# Reading substitutions in a nanobody against a NIPSNAP domain

The target is a NIPSNAP domain-containing protein from Micromonosporaceae, possibly just one domain of it. The site spans a charged helical surface, adjoining loops and a strand. All structures and outcomes here are computed predictions, not assay measurements.

Target sequence: MITCVVHYTIDPEQIAAFERFAREWMRLVAKHGGVHHGYFLPAEGASDKAEALFSFESLAAYERYRALFGHDPEFVAADRIRDESKCVVRYERTFMRPLLPAG

Starting nanobody (VHH): EVQLVESGGGLVQAGGSLRLSCAASGFIFSSLKLYWYRQAPGKEREWVAAISFSGVTDYADSVKGRFTISRDNSKNTVYLQMNSLKPEDTAVYYCNVEDGYDSDVMENYWGQGTQVTVSS

This is the structural model for those sequences.
């Protein structure tokens, strides 16, 4: 299992659009074999930073999901939220090995 | 060094046509997601059209059927063909690219804009 961590720089004046984008993206990750751990929005400190975490069984599974970007109608529709608002200014993805609580 | 150079703006009569161009350099052009935005005086910037790296297009409702976005990867250029122009299309038009949409780091780059004026 591998976890993708997305570090967003967002436009604080477009937070409502970012939340709509995030809700659609969480659904799409789940639909295509991922487990989304949530979006984390500004509360204290910087007003323009957000985080999202989601996991796939492998990098190969992640790459199959990623291959849908720009092609799949639902991903294109979710991107329209970003396109119209420009709520996402920048992002950076890192891939991490999860260490989760004993269950 | 990355650069976006817009051209093709000008003055045109209502009902006329213009073709805007944006030449991109310093990018891997085939990997870019490309956009046109516009901003009229005193108004917020408005999304006009997008074209994905795979060629999928999308348009704002206000321009659908009149405007066509296209890309020529051999010339590193994105186009906006504007037909049936109306006075309400008067604005500064901006080229925008998302560099790294399909990579680990995505950043936005903007051109300086080209003026389109549609007279009645």
């Amino acid at each position: 299992m591998i976890t993708c961590v997305v570090h967003y720089t967002i436009d604080p004046e477009q937070i409502a659009a970012f939340e709509r984008f995030a809700r659609e993206w969480m659904r799409l990750v789940a639909k295509h074999g991922g487990v989304h751990h949530g979006y984390f929005l500004p509360a204290e400190g910087a007003s323009d930073k957000a985080e999202a975490l989601f996991s796939f069984e492998s990098l190969a599974a992640y790459e199959r999901y990623r291959a849908l970007f720009g092609h799949d109608p639902e991903f294109v529709a979710a991107d329209r939220i970003r396109d119209e608002s420009k709520c996402v200014v920048r992002y950076e993805r890192t891939f991490m090995r999860p260490l989760l609580p004993a269950g | 060094e990355v650069q976006l150079v817009e051209s093709g703006g000008g003055l045109v009569q209502a009902g006329g046509s213009l073709r805007l161009s944006c030449a991109a350099s310093g990018f891997i052009f085939s990997s870019l997601k490309l956009y046109w935005y516009r901003q009229a005086p005193g108004k917020e910037r408005e999304w006009v059209a997008a074209i994905s790296f795979s060629g999928v297009t999308d348009y704002a409702d206000s321009v659908k059927g009149r405007f066509t976005i296209s890309r020529d990867n051999s010339k590193n250029t994105v186009y906006l063909q504007m037909n049936s122009l109306k006075p309400e299309d008067t604005a500064v038009y901006y080229c925008n690219v998302e560099d790294g949409y399909d990579s680990d780091v995505m950043e936005n780059y903007w051109g300086q804009g080209t003026q389109v004026t549609v007279s009645s």

Numbering is sequential along each chain, with no antibody scheme. Initially, the nanobody's framework, CDR1 and CDR2 meet target R80 to K86, while CDR3 runs along target V89 to R93. Each trial modifies the incumbent, the best design so far, and is compared with it. Residues are the binder's unless labelled as the target's.

## 1. K33Y + S103D

K33 in CDR1 forms a salt bridge with target D83, near the like charge of target R82. S103 in CDR3 has a backbone hydrogen bond with target R93.

The pair is predicted to be strongly deleterious. The variant cannot be placed reliably, so new contacts are unknown. Losing lysine's charge is a plausible cause, though neither substitution is isolated.

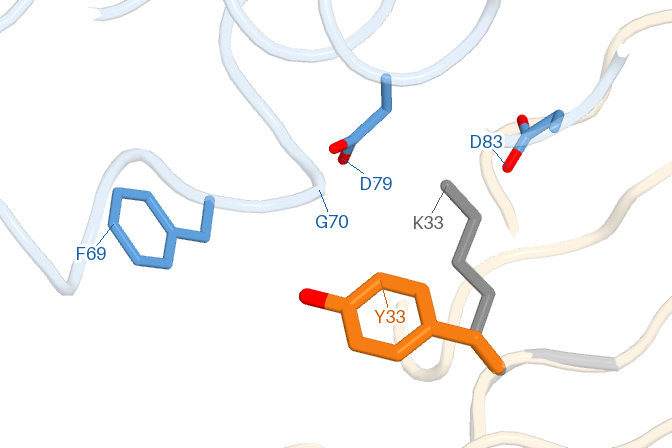
K33Y laid onto the earlier pose near target D79 and D83, with the old side chain gray, the new one orange and target residues blue. Each close-up shows one of several predicted models, with close polar atoms joined by dashes; the discussion ignores those that don't recur across predictions.

## 2. D104G + M106I

Both positions are in CDR3. D104 pairs backbone to backbone with target R93, while M106 does so with target Y91 and also rests against it.

The modelled interface deteriorates. Those contacts survive, but the E98 salt bridge to target K86 and the S103 bond to target R93 disappear. Glycine's flexibility or isoleucine's branching could be shifting the loop.

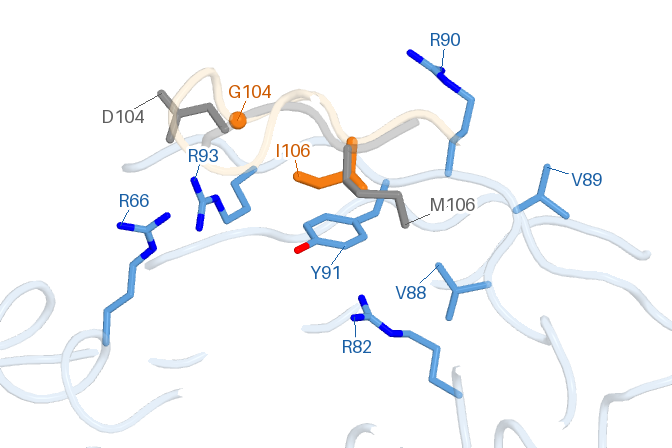
D104G + M106I beside target R90, Y91 and R93.

## 3. S103E

S103 reaches target R93 through a backbone hydrogen bond.

This substitution is predicted to be neutral and is not kept. Glutamate retains the bond without adding a salt bridge, suggesting that the side chain contributes little.

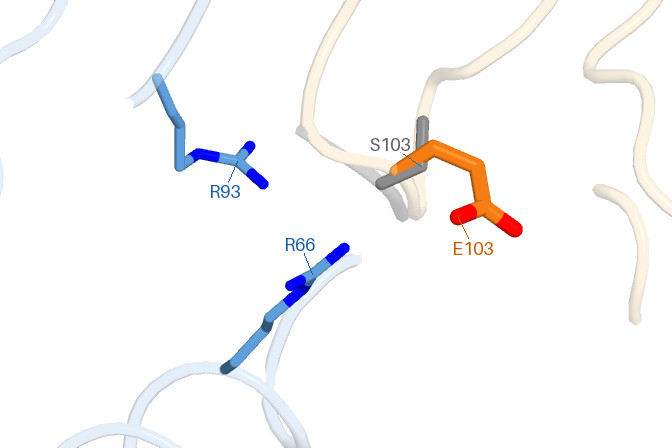
S103E with target R66 and R93.

## 4. F53M + V105H

F53 in CDR2 has no consistent target contact, and V105 in CDR3 lies against target E92.

The variant ranks about level with the incumbent, which stays. M53 remains unengaged and H105 still meets target E92, so both positions appear to have some latitude.

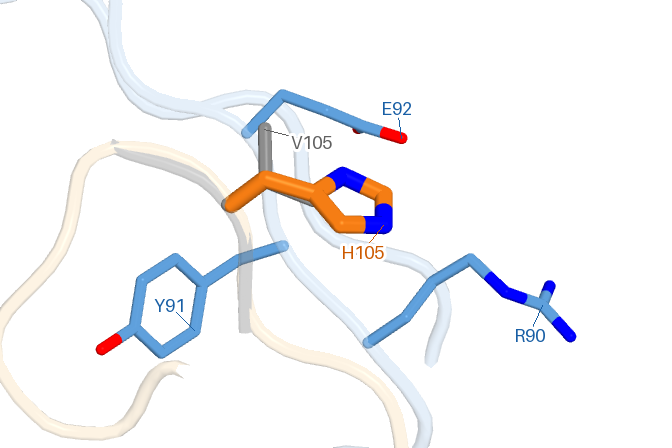
V105H next to target R90, Y91 and E92.

## 5. M106E

M106 contacts target Y91 through both backbone pairing and packing.

The change is expected to hurt. Glutamate keeps both interactions and even adds a salt bridge to target R82. Partly burying a carboxylate where flexible, nonpolar methionine sat may cost more than that bridge returns.

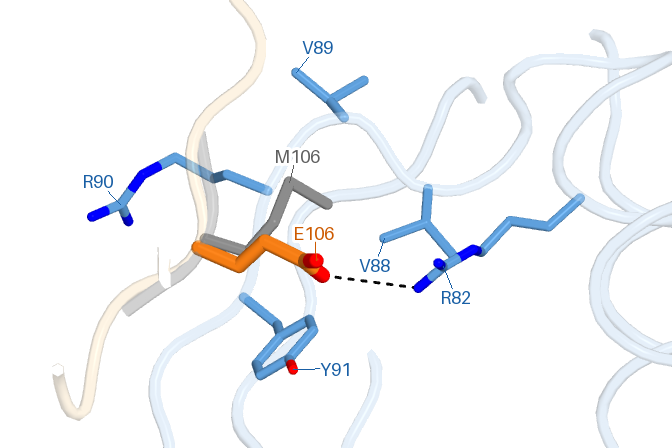
M106E among target R82, R90 and Y91.

## 6. Y101N + D102E

In CDR3, Y101 touches and hydrogen-bonds to target D79 and has a backbone bond with target Y91. D102 has one with target R66.

The predicted effect is neutral, and neither substitution is retained. N101 takes over the bond to target R66, which E102 only grazes. E98 loses its bridge to target K86, but D104 and M106 gain packing against target R93 and R90 respectively, perhaps offsetting the losses.

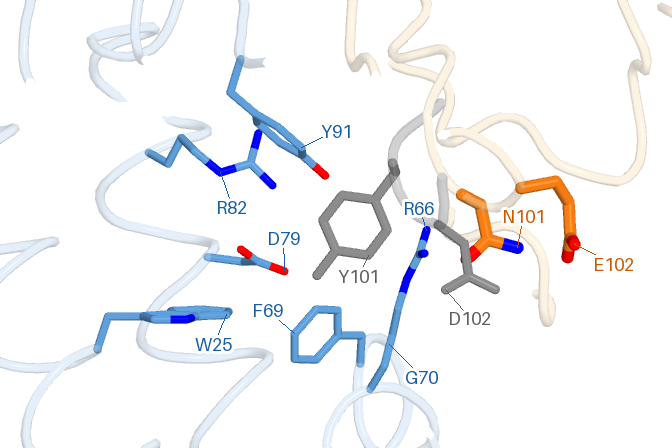
Y101N + D102E with target R66, D79 and Y91.

## 7. D104G

D104 pairs its backbone with that of target R93.

Glycine is predicted to be beneficial, and this variant becomes the incumbent. The pairing persists while S103 loses its bond to target R93, so the contacts do not explain the gain. Glycine may allow a more comfortable backbone turn. The result also points to M106I as the liability in trial 2.

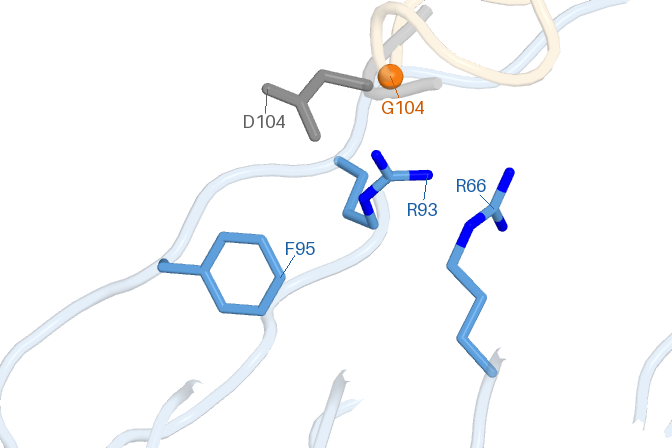
D104G near target R66, R93 and F95.

## 8. E107R

E107 in CDR3 lies along target R90 and forms a salt bridge with it.

This variant ranks lower. R107 has no lasting target contact, and binder K64 now sits near the like charge of target R80. The likely problem is replacing a complementary charge with one that target R90 repels.

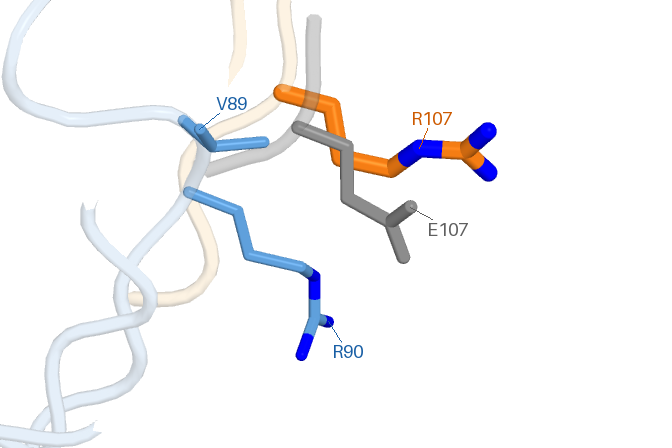
E107R beside target V89 and R90.

## 9. N96L + N108S

Both CDR3 asparagines hydrogen-bond to target K86. N108 also rests against it and bonds to the backbone of target V89.

Together, the substitutions are expected to hurt. L96 hardly reaches target K86, S108 keeps only the hydrogen bond to that lysine, and framework W110 loses contact with it. The network around the lysine probably suffers, since leucine's side chain cannot hydrogen-bond and serine is shorter than asparagine.

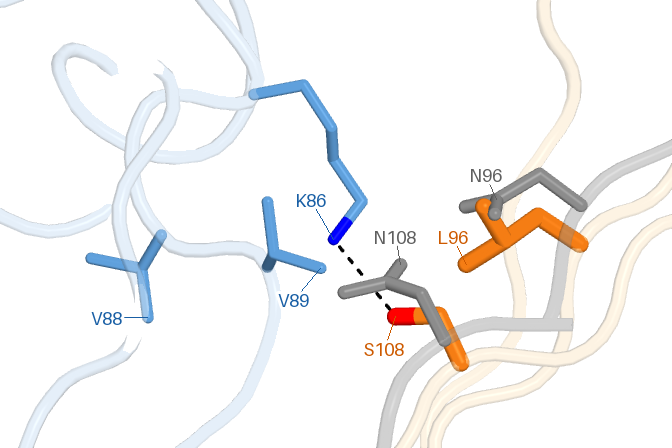
N96L + N108S around target K86, V88 and V89.

## 10. Y101S + D102P

In the incumbent, Y101 leans on target R66 and shares a backbone hydrogen bond with it, while D102 forms a salt bridge to that arginine.

The modelled interface deteriorates. S101 makes a backbone bond with target R93, and P102 only brushes nearby residues. G104 loses its pairing with target R93, and N96 and E98 release target K86. Proline's rigidity may reshape the loop, at a cost that new contacts from Y35 and S52 do not recover.

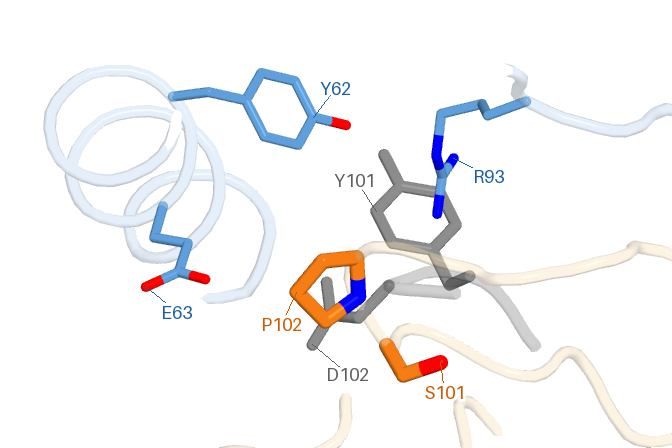
Y101S + D102P near target Y62, E63 and R93, with the old binder laid onto the new pose.

## 11. Y35L + S54Q

Y35 in CDR1 touches and hydrogen-bonds to target D83. S54 in CDR2 has no regular partner.

The modelled interface improves, and both substitutions join D104G in the incumbent. L35 keeps the packing without the hydrogen bond. Q54 reaches target G70 and H71, hydrogen-bonding to the histidine, while S52 and V56 also engage target G70. Bringing CDR2 onto this loop is a likely benefit, although the pair cannot be separated.

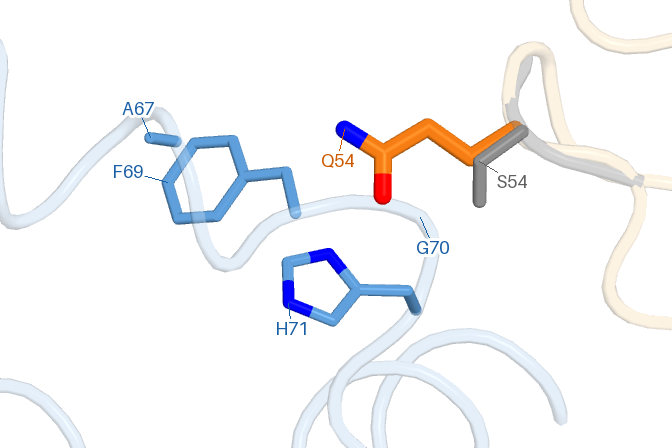
S54Q by target F69, G70 and H71, with the old binder laid onto the new pose.

## 12. F53V + N108E

F53 now skims target F69 and G70. N108 hydrogen-bonds to target K86 and the backbone of target V89.

The variant ranks far lower. V53 makes no consistent contact, and V56 loses its contact with target H71. E108 forms a salt bridge with target K86 but drops the bond to target V89, plausibly because a carboxylate cannot donate a hydrogen bond as an amide can. Either substitution could be responsible.

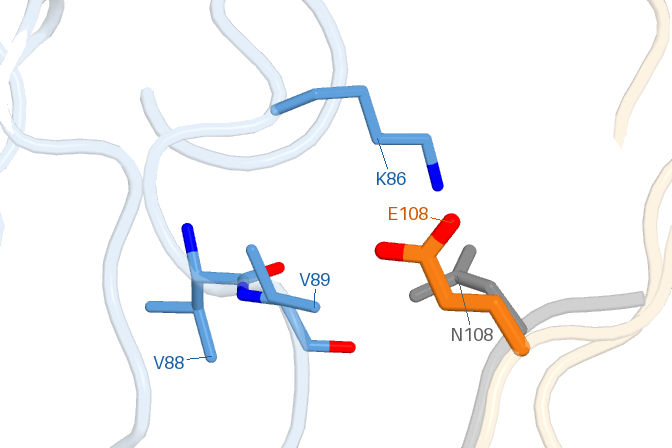
N108E beside target K86, V88 and V89.

## 13. K33G

K33 now forms salt bridges with target D79 and D83, still close to target R82.

This single substitution is predicted to be severely deleterious, leaving no dependable binding geometry. As in trial 1, removing the lysine accompanies an uncertain pose. Its charge probably anchors CDR1 to the acidic patch, though glycine could also loosen the loop.

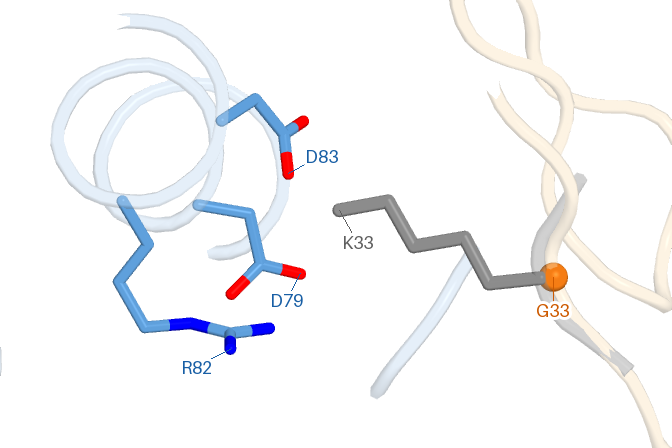
K33G laid onto the earlier pose near target D79, R82 and D83.

## 14. Q54S + D58N

Q54 lies against target G70 and H71 and hydrogen-bonds to the latter. D58, also in CDR2, forms a salt bridge with target R80.

The pair is expected to hurt badly, and the predicted placement becomes unreliable. Shortening one side chain and neutralizing the other may weaken CDR2's hold on both loop and helix. Earlier designs docked with S54, which casts suspicion on D58N, but those also had Y35.

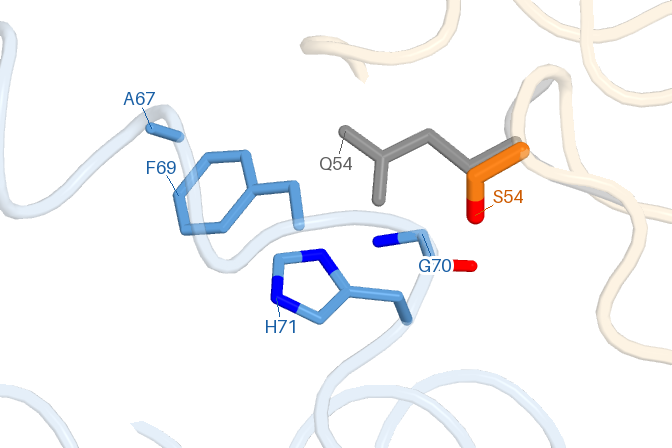
Q54S laid onto the earlier pose near target F69, G70 and H71.

## 15. S52Y + Y101F

S52 in CDR2 touches target G70 and hydrogen-bonds to its backbone. Y101 now has only a backbone bond with target R93.

The combination is predicted to be beneficial, and both substitutions enter the incumbent. Y52 spans target G70, V76 and D79 and hydrogen-bonds to the aspartate. F101 keeps the backbone bond and settles against target R66 and F69, while Q54 gains a bond to the backbone of target F69. Both rings seem to cover underused surface, so neither gets sole credit.

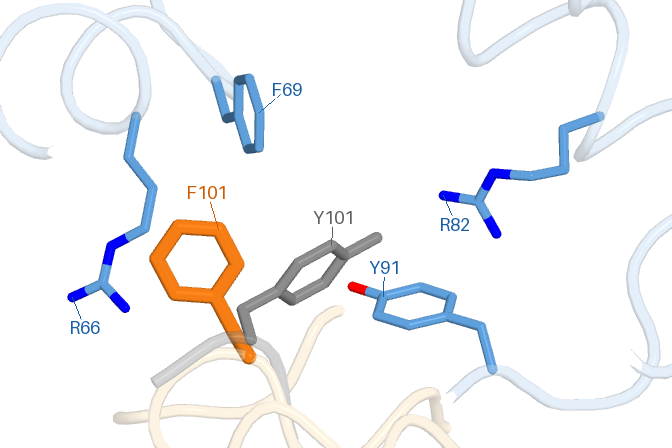
Y101F with target R66, F69, R82 and Y91.

## 16. L35R + S103Y

L35 rests against target D83, and S103 makes only glancing contact with target R93.

This variant ranks lower. R35 gains a salt bridge to target D83, and Y103 touches and hydrogen-bonds to target E63. However, R35 also approaches target R82, and N96 and E98 lose target K86. Another positive charge may disrupt this crowded region, though the tyrosine could also be displacing CDR3.

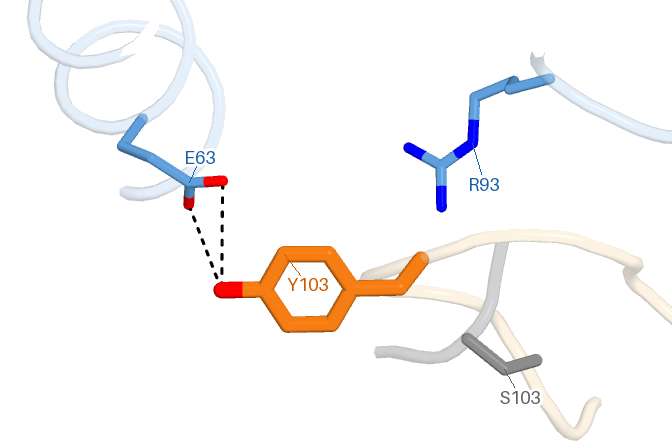
S103Y near target E63 and R93.

## 17. F101Y + M106I

F101 sits against target R66 and F69, with a backbone bond to target R93. M106 touches target R90 and Y91 and pairs with the latter's backbone.

The modelled interface deteriorates sharply. Y101 only grazes target R66 and R93, I106 keeps target Y91 but loses R90, and N96 and E98 again release target K86. Isoleucine's poor showing echoes trial 2, and the added hydroxyl may fit badly where phenylalanine sat.

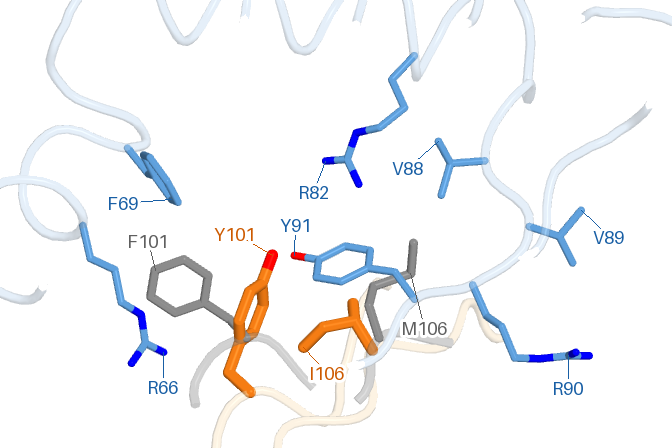
F101Y + M106I with target R66, F69, R90 and Y91.

## 18. Y52Q + N108L

Y52 covers target G70, V76 and D79, hydrogen-bonding to the last. N108 bonds to target K86 and the backbone of target V89.

These substitutions are predicted to be deleterious. Q52 keeps the hydrogen bond but none of the packing. L108 touches target V89 and pairs with its backbone, yet positions 96, 98 and 108 all lose target K86. Reduced coverage and a less polar setting for the lysine may both contribute.

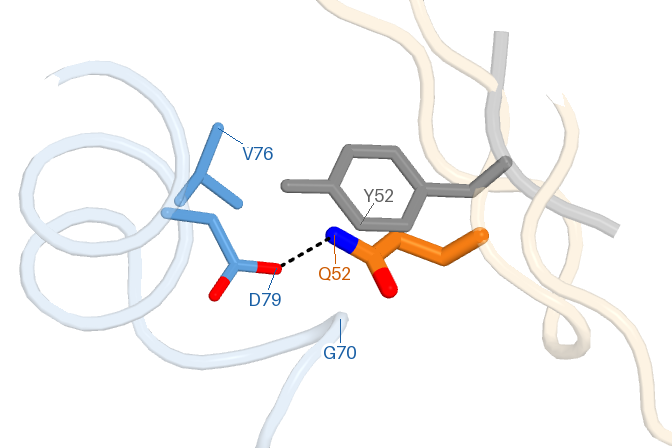
Y52Q beside target G70, V76 and D79.

## 19. F101Y + D102A

F101 contacts target R66, F69 and R93, and D102 forms a salt bridge with target R66.

The changes are expected to hurt. Y101 keeps its backbone bond to target R93 but trades its packing for a hydrogen bond to target E63. A102 has no stable partner, and N96 and E98 lose target K86. The hydroxyl may redirect the ring, though its effect cannot be separated from the missing charge.

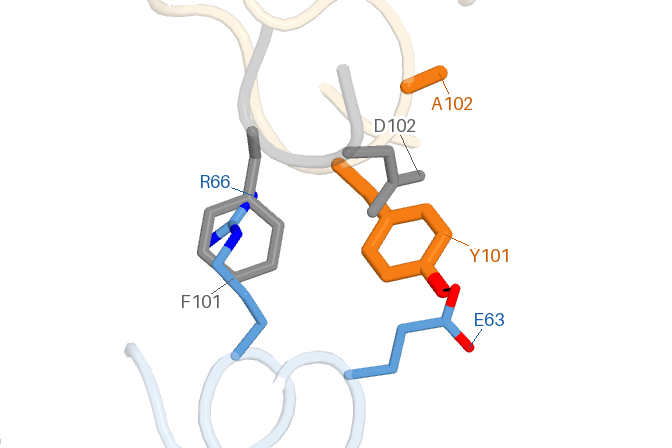
F101Y + D102A near target E63 and R66, with the old binder laid onto the new pose.

## What this target wants from a binder

The best design comes from trial 15 and carries Y35L + S52Y + S54Q + Y101F + D104G. It ranks far above the start, with a confidently predicted interface.

Final sequence: EVQLVESGGGLVQAGGSLRLSCAASGFIFSSLKLLWYRQAPGKEREWVAAIYFQGVTDYADSVKGRFTISRDNSKNTVYLQMNSLKPEDTAVYYCNVEDGFDSGVMENYWGQGTQVTVSS

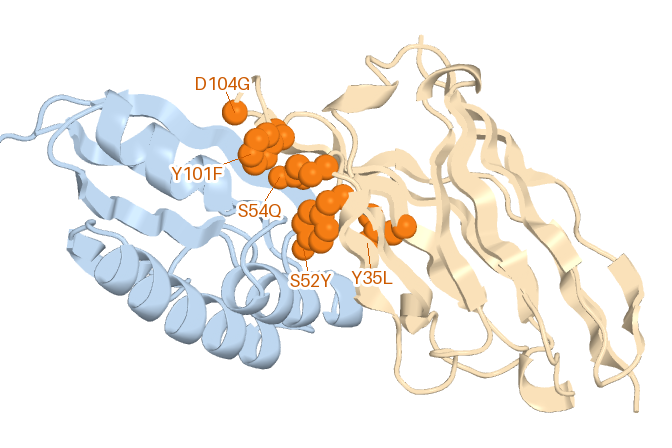
The whole final complex, with the target pale blue, the binder pale orange and side chains that differ from the start as orange spheres.

On the helical surface, the predictions favor lysine at 33 facing target D79 and D83, with uncharged leucine at 35. Framework W47 and D61 meet target R80 throughout, though neither is varied. In CDR2, they favor tyrosine at 52 and glutamine at 54 to cover the area around target G70, with aspartate kept at 58.

In CDR3, they favor backbone pairing with the target strand, using glycine at 104 and methionine at 106. Phenylalanine at 101 suits target R66 and F69, while acidic residues at 102 and 107 complement target R66 and R90. Target K86 appears best served by polar N96, E98 and N108, flanked by aromatic Y37 and W110. Several of these preferences rest only on paired substitutions.

The predictions argue against removing K33, putting a positive charge at 107, placing isoleucine or glutamate at 106, or thinning the network around target K86. An extra salt bridge is not enough on its own: variants that add one at 35, 106 or 108 all rank lower.